The target is an acyl carrier protein from Nocardia, a member of the family that carries growing acyl chains between biosynthetic enzymes.

Target sequence: MTVLTSDSLKEIMQVVAHDPELAFDDNFLDTEFGEYDFDSLAVLELVTRIQKQCNLTIPDDVLEKLATPRDLLDYVSQQVGVSKK

Starting binder, a nanobody (VHH): EVQLVESGGGVVQPGGSLRLSCVASRINVSFHLMAWYRQTPGNQRDWLATIYPNGKLEYADSVKGRFTVSRDNAKNTVYLQMNSLRPEDTALYYCRDDTYGYWGQGTLVTVSS

In silico complex, binder last:
Amino acid sequence: MTVLTSDSLKEIMQVVAHDPELAFDDNFLDTEFGEYDFDSLAVLELVTRIQKQCNLTIPDDVLEKLATPRDLLDYVSQQVGVSKK
Amino acid sequence: EVQLVESGGGVVQPGGSLRLSCVASRINVSFHLMAWYRQTPGNQRDWLATIYPNGKLEYADSVKGRFTVSRDNAKNTVYLQMNSLRPEDTALYYCRDDTYGYWGQGTLVTVSS
């Protein structure tokens, strides 16, 4: 199943960073992507991989607000939990 | 800080049943992947079961048909119903919020005559 978890997000970030030894600490969820040296293109690649892997679309106005791993994990998890109502 | 507190572990005879509980705070279990794992000494933690935000359930082959994961959203609690228990099910059982990556402290299950 291709839902997003903290573990899978870390793996994708390591791929995008080209650094399989990129380290994460206890503050991972609330550390902004820019603090991992992810510029706007790296964040776009990260999001693109997530959209493909999870088979979902993240609208541009939502994407602009996703500053941290917590923001991204919460959005994707809510999409899995929300049936079409 | 997210806290997950497991309970319901104990000593049970082979063939018996136990129901484990995992009470969560500072998350809503209905929006996260919640999972159960177990660990024996000297080994890695083994995944057992997951309940998805949309209610989808997944099980490891080793427990499929014997264990059932469920959730009570009003109590913010996830359960593991364990039936037909065997001596090899003896382990420390953990609840995990797989979305955020937080572990509970574990509850011990011993299956012994």
């Amino acid at each position: 199943m291709t839902v997003l978890t903290s573990d899978s997000l870390k793996e994708i970030m390591q791929v995008v960073a080209h650094d399989p030894e990129l380290a994460f600490d206890d503050n991972f969820l609330d550390t902004e992507f820019g603090e991992y040296d992810f510029d706007s293109l790296a964040v776009l690649e990260l999001v693109t991989r997530i959209q493909k892997q999870c088979n979902l679309t993240i609208p541009d106005d939502v994407l602009e607000k996703l500053a941290t791993p917590r923001d991204l994990l919460d959005y994707v998890s809510q999409q899995v939990g929300v049936s079409k109502k | 800080e997210v806290q997950l507190v497991e309970s319901g572990g104990g000593v049970v005879q082979p063939g018996g049943s136990l129901r484990l509980s995992c009470v969560a705070s500072r998350i809503n279990v209905s929006f996260h992947l919640m999972a159960w794992y177990r660990q024996t000494p000297g080994n890695q933690r083994d995944w057992l079961a997951t309940i998805y935000p949309n209610g989808k359930l997944e099980y490891a082959d080793s427990v499929k048909g014997r264990f059932t994961v469920s959730r009570d959203n009003a109590k913010n609690t996830v359960y593991l119903q364990m039936n037909s228990l065997r001596p090899e099910d003896t382990a420390l059982y953990y609840c995990r919020d797989d979305t955020y990556g937080y572990w509970g402290q574990g509850t011990l299950v011993t299956v012994s005559s």

Residues are numbered sequentially along each chain, not by an antibody scheme. The site on the target combines the N-terminal stretch around Val3 to Asp7, the loop residue Leu29, and a helical surface running from Arg70 to Gly81. The starting nanobody meets it mainly through CDR3, where Arg96 forms a salt bridge with target Asp7 and residues 99 to 102 supply hydrogen bonds and packing. Leu33 in CDR1 and Tyr52 in CDR2 rest against target Val3, and Pro53 against target Val80.

All structures here are computed rather than measured, as is each mutation's effect on binding. Every variant is built on the best design so far, the incumbent, and compared with it.

We begin with p.Tyr102Phe, which removes the hydroxyl from a CDR3 ring lying against target Leu29. Predicted binding is about the same, and the starting design stays. Phenylalanine keeps the Leu29 contact, which suggests that the ring does the work against this nonpolar side chain.

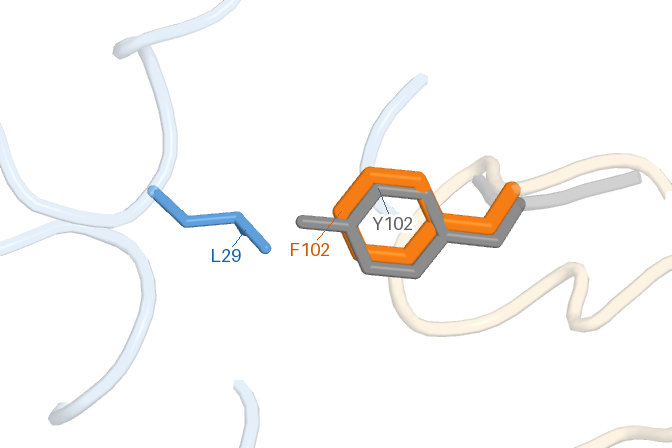
The p.Tyr102Phe mutation beside target Leu29, with the old side chain in gray, the new one in orange and target residues in blue. The close-ups each come from a single predicted structure, whose polar contacts are dashed; some don't hold up in repeat predictions, and the text doesn't count them.

Nearby, p.Tyr100His replaces a tyrosine that touches target Leu29, Arg70 and Asp74 and hydrogen-bonds to the latter two. The variant underperforms in silico. It has no reliably modelled pose, so we can only infer that the smaller, more polar ring fails to reproduce tyrosine's reach and packing.

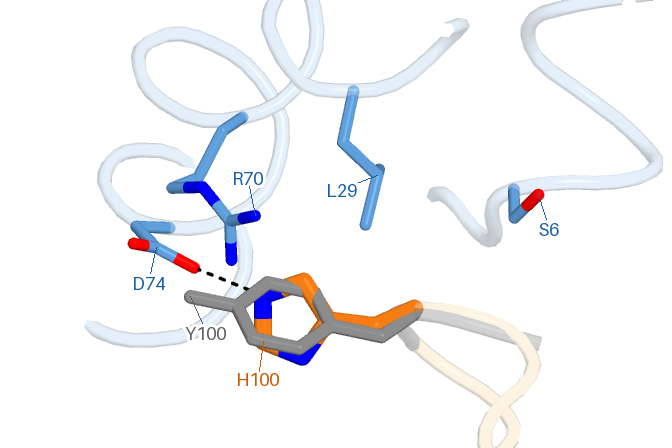
The p.Tyr100His mutation with target Ser6, Leu29, Arg70 and Asp74.

Binder Gly101 hydrogen-bonds through its backbone to target Ser6, and p.Gly101Gln gives it a side chain. This variant is predicted to bind more weakly. Its placement on the target is uncertain, but glycine may allow a close approach or a backbone conformation that other residues find difficult.

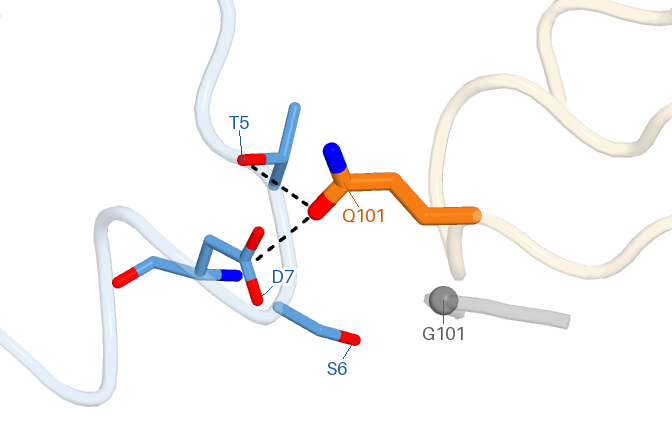
The p.Gly101Gln mutation near target Thr5, Ser6 and Asp7.

With p.Thr99Leu, we change a CDR3 residue whose backbone hydrogen-bonds to the backbone of target Ser6. The variant outperforms the starting design in silico and becomes the incumbent. Leu99 keeps that bond and adds packing against target Leu73 and Ser77, although binder Pro53 loses its contact with Val80. The longer, nonpolar side chain probably covers a patch of helix that threonine cannot reach.

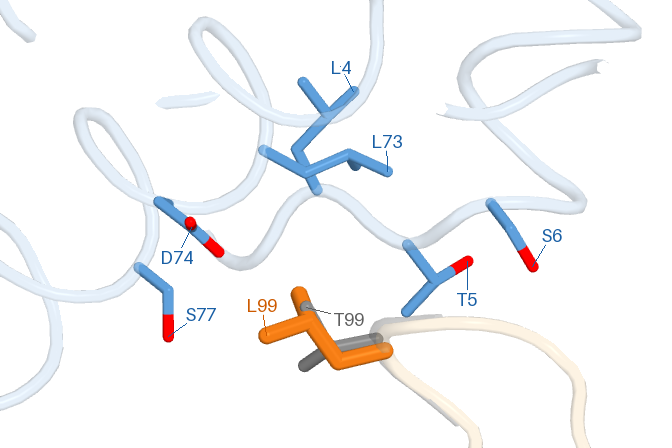
The p.Thr99Leu mutation among target residues including Ser6, Leu73 and Ser77.

Next, p.Leu99Ile exchanges that leucine, with its bond to target Ser6 and its packing against Leu73 and Ser77, for an isomer. Binding is predicted to be far weaker, so leucine stays. No dependable pose emerges. Isoleucine branches at the beta carbon, next to the backbone, so shape seems to matter here beyond hydrophobicity alone.

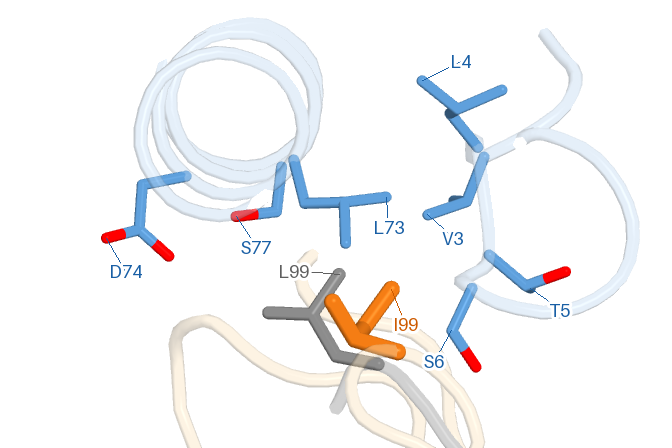
The p.Leu99Ile mutation with target Ser6, Leu73, Ser77 and their neighbours.

In CDR2, p.Asn54Gln lengthens an amide side chain that only grazes target Gly81 and Ser83. The variant underperforms the incumbent in silico. Gln54 actually makes fuller contact with Gly81, so the contacts do not explain the loss.

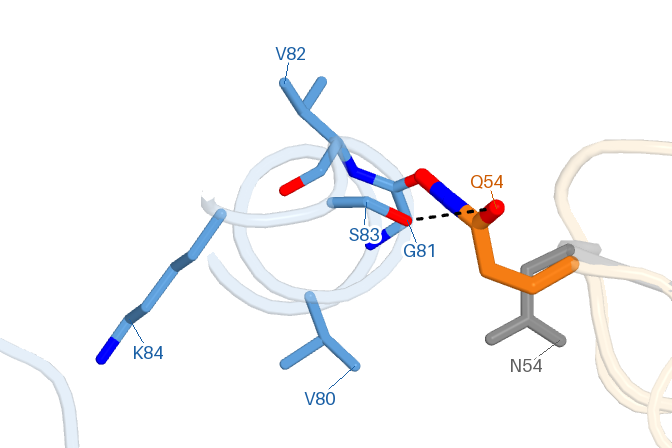
The p.Asn54Gln mutation beside the target stretch from Val80 to Lys84.

The combination p.Phe31Trp + p.Tyr52His + p.Tyr100Leu alters all three CDRs. In the incumbent, Phe31 brushes target Ser77, Tyr52 lies against Val3, and Tyr100 contacts Leu29, Arg70 and Asp74, now hydrogen-bonding only to Asp74. The variant is predicted to bind much more weakly. It cannot be placed with confidence. Losing the ring at position 100 is a plausible cause, but the three effects cannot be separated.

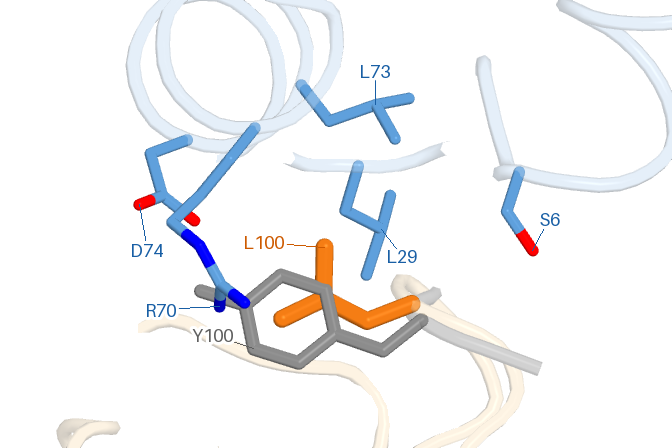
The p.Tyr100Leu mutation with target Leu29, Arg70, Asp74 and nearby residues.

Another combination is p.Asn54Leu + p.Leu99Gln + p.Tyr102Trp. Asn54 sits at the margin by target Gly81 and Ser83, Leu99 engages Ser6, Leu73 and Ser77, and Tyr102 covers Leu29. In silico, this variant underperforms by a wide margin. Its binding geometry is unresolved. A polar amide at position 99 may suit Leu73 poorly, though either of the other mutations could also be responsible.

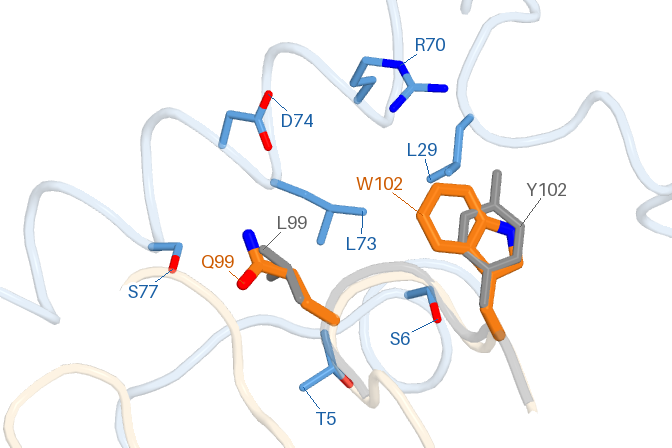
The p.Leu99Gln + p.Tyr102Trp mutations laid onto the incumbent's pose, near target Ser6, Leu29, Leu73 and Ser77.

Taken alone, p.Tyr100Ile puts an aliphatic side chain in place of the tyrosine that spans target Leu29, Arg70 and Asp74. The prediction is much weaker binding. There is no trustworthy pose to inspect, but isoleucine offers neither a flat ring nor a side-chain donor for Asp74, and this position probably benefits from both.

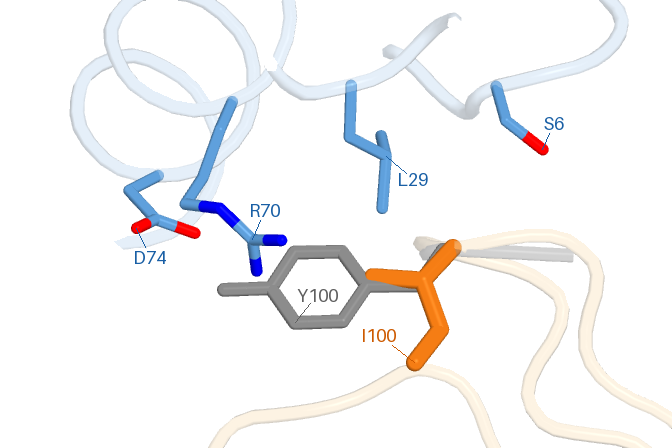
The p.Tyr100Ile mutation laid onto the incumbent's pose, with target Ser6, Leu29, Arg70 and Asp74.

The same tyrosine, with its packing and its bond to target Asp74, gives way to a larger aromatic residue in p.Tyr100Trp. This variant underperforms in silico, though less severely than the isoleucine variant. Tryptophan still contacts Leu29, Arg70 and Asp74 and still hydrogen-bonds to Asp74. The contacts therefore leave the loss unexplained, although the bulkier indole may fit less comfortably.

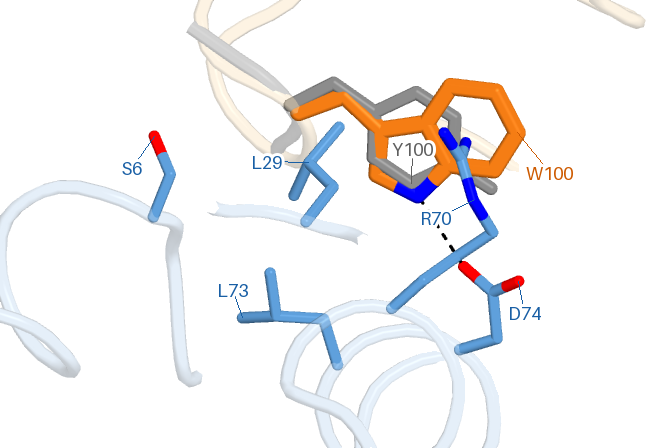
The p.Tyr100Trp mutation among target residues including Leu29, Arg70 and Asp74.

Back in CDR2, p.Gly55Asp adds a negative charge where glycine has no lasting contact with the target. The variant is predicted to bind more tightly, and Asp55 joins Leu99 in the incumbent. The aspartate makes only glancing contact with target Lys85, while binder Asn54 now settles against Val80. Attraction to the lysine, a shift in the loop, or both may account for the gain.

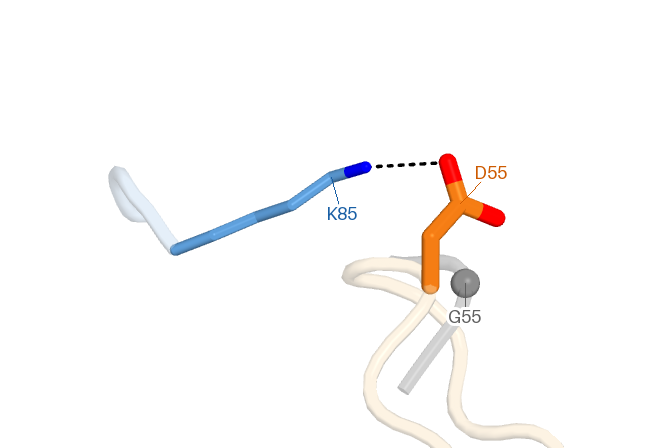
The p.Gly55Asp mutation and target Lys85.

On this background, p.Asn54Leu replaces the asparagine that rests on target Val80. Modelled binding weakens sharply. Leu54 lies against Gly81 instead, as glutamine does in the earlier variant. Both replacements do worse than asparagine, so its short, polar side chain may help to shape or position this loop.

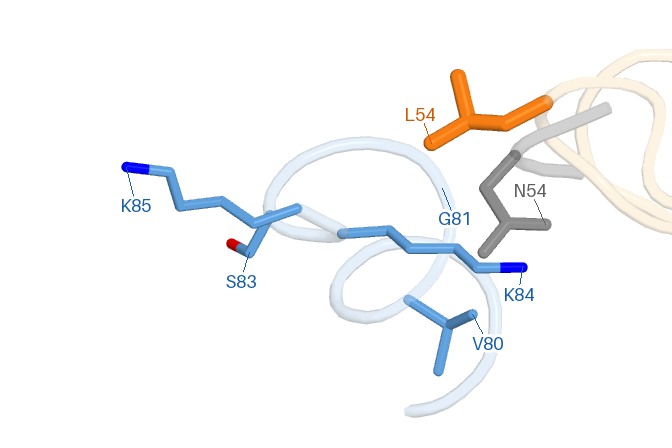
The p.Asn54Leu mutation near target Val80, Gly81 and Ser83 to Lys85.

Now consider p.Ser30Arg + p.Tyr52Ala + p.Asp98Glu. Binder Ser30 has no persistent partner, Tyr52 leans on target Val3, and Asp98 skims Thr5 and Ser6. The variant outperforms the incumbent in silico, and all three mutations are carried forward. Arg30 lies against target Gly81 and hydrogen-bonds to its backbone, while binder Phe31 gains packing against Gln78 and Gly81. Ala52 scarcely reaches Val3, and Glu98 sits near the like charge of target Asp7. The new CDR1 contacts may outweigh these apparent costs, but no single mutation can be given the credit.

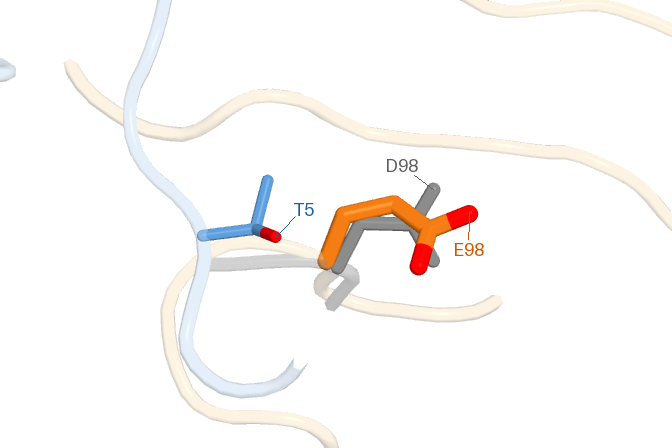
The p.Asp98Glu mutation beside target Thr5.

In p.Leu99Met, a flexible, unbranched side chain replaces the leucine that bonds to target Ser6 and covers Leu73 and Ser77. The variant is predicted to bind more weakly. Met99 keeps those interactions, reaches Val3 and adds a backbone hydrogen bond to Ser6. Meanwhile, binder Pro53 loses its contact with target Val80, which the incumbent has regained. That loss, or the cost of ordering methionine, may offset the additions.

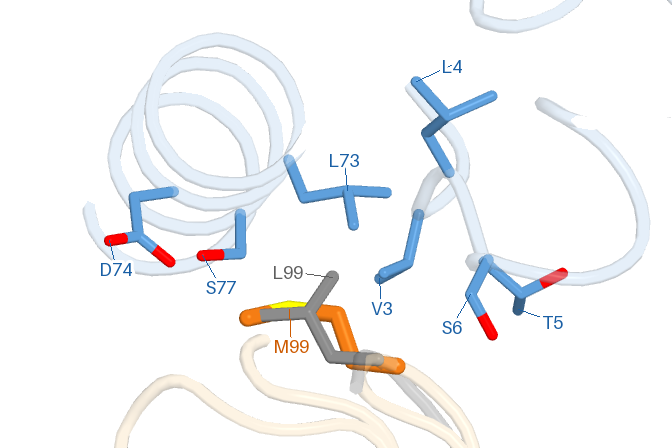
The p.Leu99Met mutation among target residues including Val3, Ser6, Leu73 and Ser77.

The variant p.His32Lys + p.Gly101Asn + p.Tyr102Trp changes a histidine in light contact with target Ser77, the glycine bonded to Ser6, and the tyrosine on Leu29. It underperforms heavily in silico. No convincing pose is found. The result is consistent with a preference for glycine at position 101, but the added charge and the larger ring may contribute too.

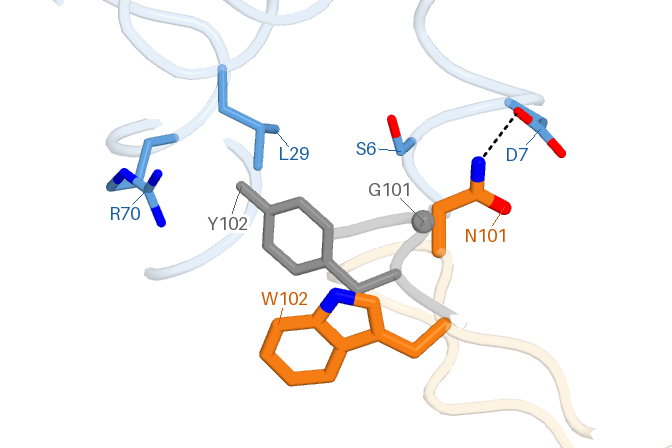
The p.Gly101Asn + p.Tyr102Trp mutations with target Ser6, Asp7, Leu29 and Arg70.

We meet p.Tyr102Phe again, this time in the current incumbent, where Tyr102 still rests on target Leu29. The two designs perform about equally in silico, and tyrosine is retained. Phenylalanine preserves the contact, so the hydroxyl appears dispensable in both backgrounds.

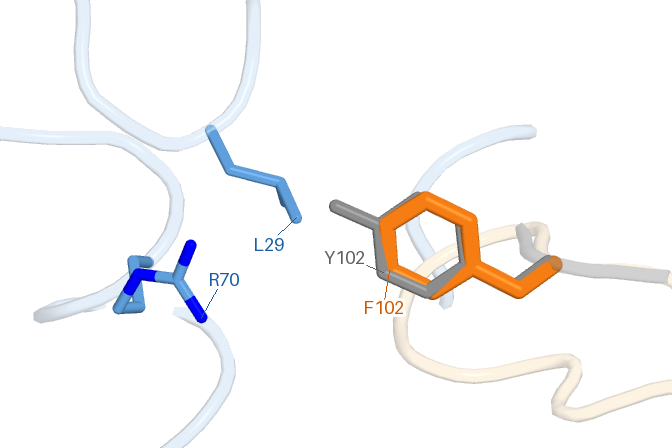
The p.Tyr102Phe mutation beside target Leu29 and Arg70.

The mutation p.Tyr100His also recurs, replacing the tyrosine that contacts target Leu29 and Arg70 and hydrogen-bonds to Asp74. Here the variant is predicted to bind far more weakly. Its pose is again uncertain, and the gains made elsewhere apparently cannot make up for a smaller ring at this position.

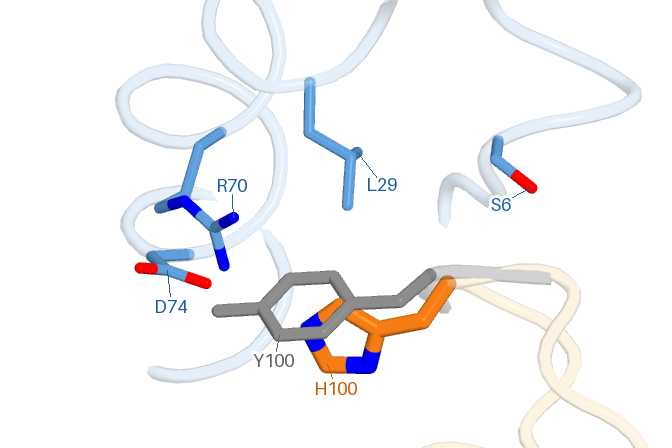
The p.Tyr100His mutation laid onto the incumbent's pose, with target Ser6, Leu29, Arg70 and Asp74.

In p.Leu33Phe + p.Arg96Lys + p.Gly101Pro, the old leucine by now only brushes target Val3 and Thr5, the arginine forms the salt bridge with Asp7, and the glycine bonds to Ser6. The variant greatly underperforms in silico. It yields no reliable complex. Proline restricts the backbone and lacks an amide hydrogen, lysine has less reach than arginine, and phenylalanine adds bulk, so any of them could contribute.

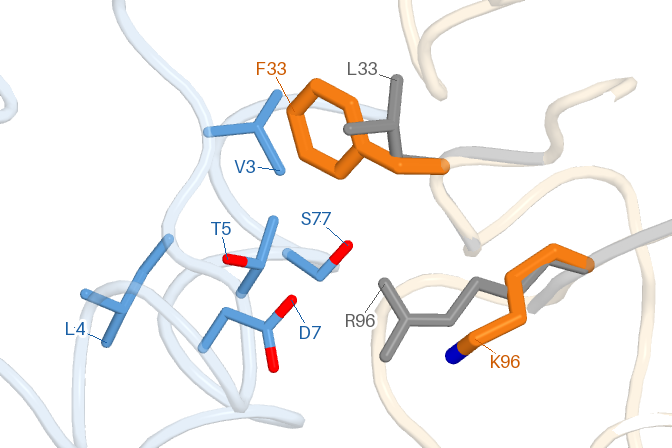
The p.Leu33Phe + p.Arg96Lys mutations laid onto the incumbent's pose, near target Val3, Thr5 and Asp7.

The best design overall carries p.Ser30Arg + p.Tyr52Ala + p.Gly55Asp + p.Asp98Glu + p.Thr99Leu. It is predicted to bind far more tightly than the starting nanobody, and its interface is modelled with confidence.

Final sequence: EVQLVESGGGVVQPGGSLRLSCVASRINVRFHLMAWYRQTPGNQRDWLATIAPNDKLEYADSVKGRFTVSRDNAKNTVYLQMNSLRPEDTALYYCRDELYGYWGQGTLVTVSS

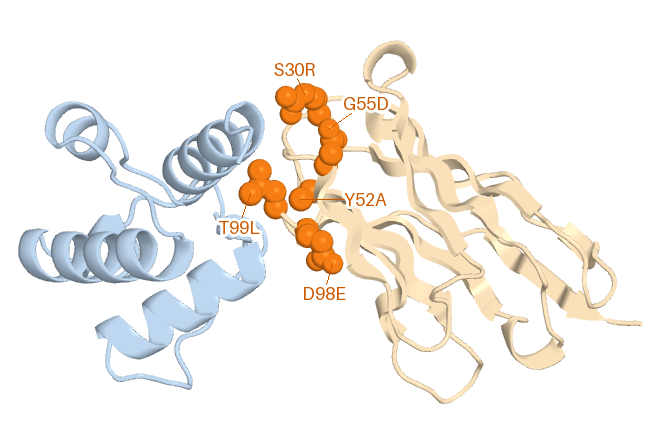
The whole final complex, with the target in pale blue, the binder in pale orange and the side chains that differ from the start as orange spheres.

For this target, the predictions favor an interface built around a closely fitted CDR3. Position 99 does best with leucine, which covers target Leu73 and Ser77 while its backbone pairs with Ser6. Position 100 favors tyrosine, packed against target Leu29 and Arg70 and hydrogen-bonded to Asp74. Glycine is preferred at 101, and either tyrosine or phenylalanine at 102 serves to cover Leu29. Binder Arg96 supplies a positive partner for target Asp7, although its contribution is never tested alone.

Around target Ser77 to Gly81, the predictions favor additional support from CDR1 and CDR2. Binder Pro53 and Asn54 rest on Val80, with an acidic residue beside them at 55. Binder Arg30 and Phe31 engage Gly81, and Phe31 also contacts Gln78 and hydrogen-bonds through its backbone to Ser77. Arg30, Ala52 and Glu98 are supported only as a set.

The predictions argue against beta-branched residues or methionine at 99, against histidine, isoleucine or tryptophan at 100, against adding a side chain at 101, and against glutamine or leucine at 54. Several of these replacements look conservative, and some keep or even add contacts, so neither chemical similarity nor extra contact is enough to expect tighter binding.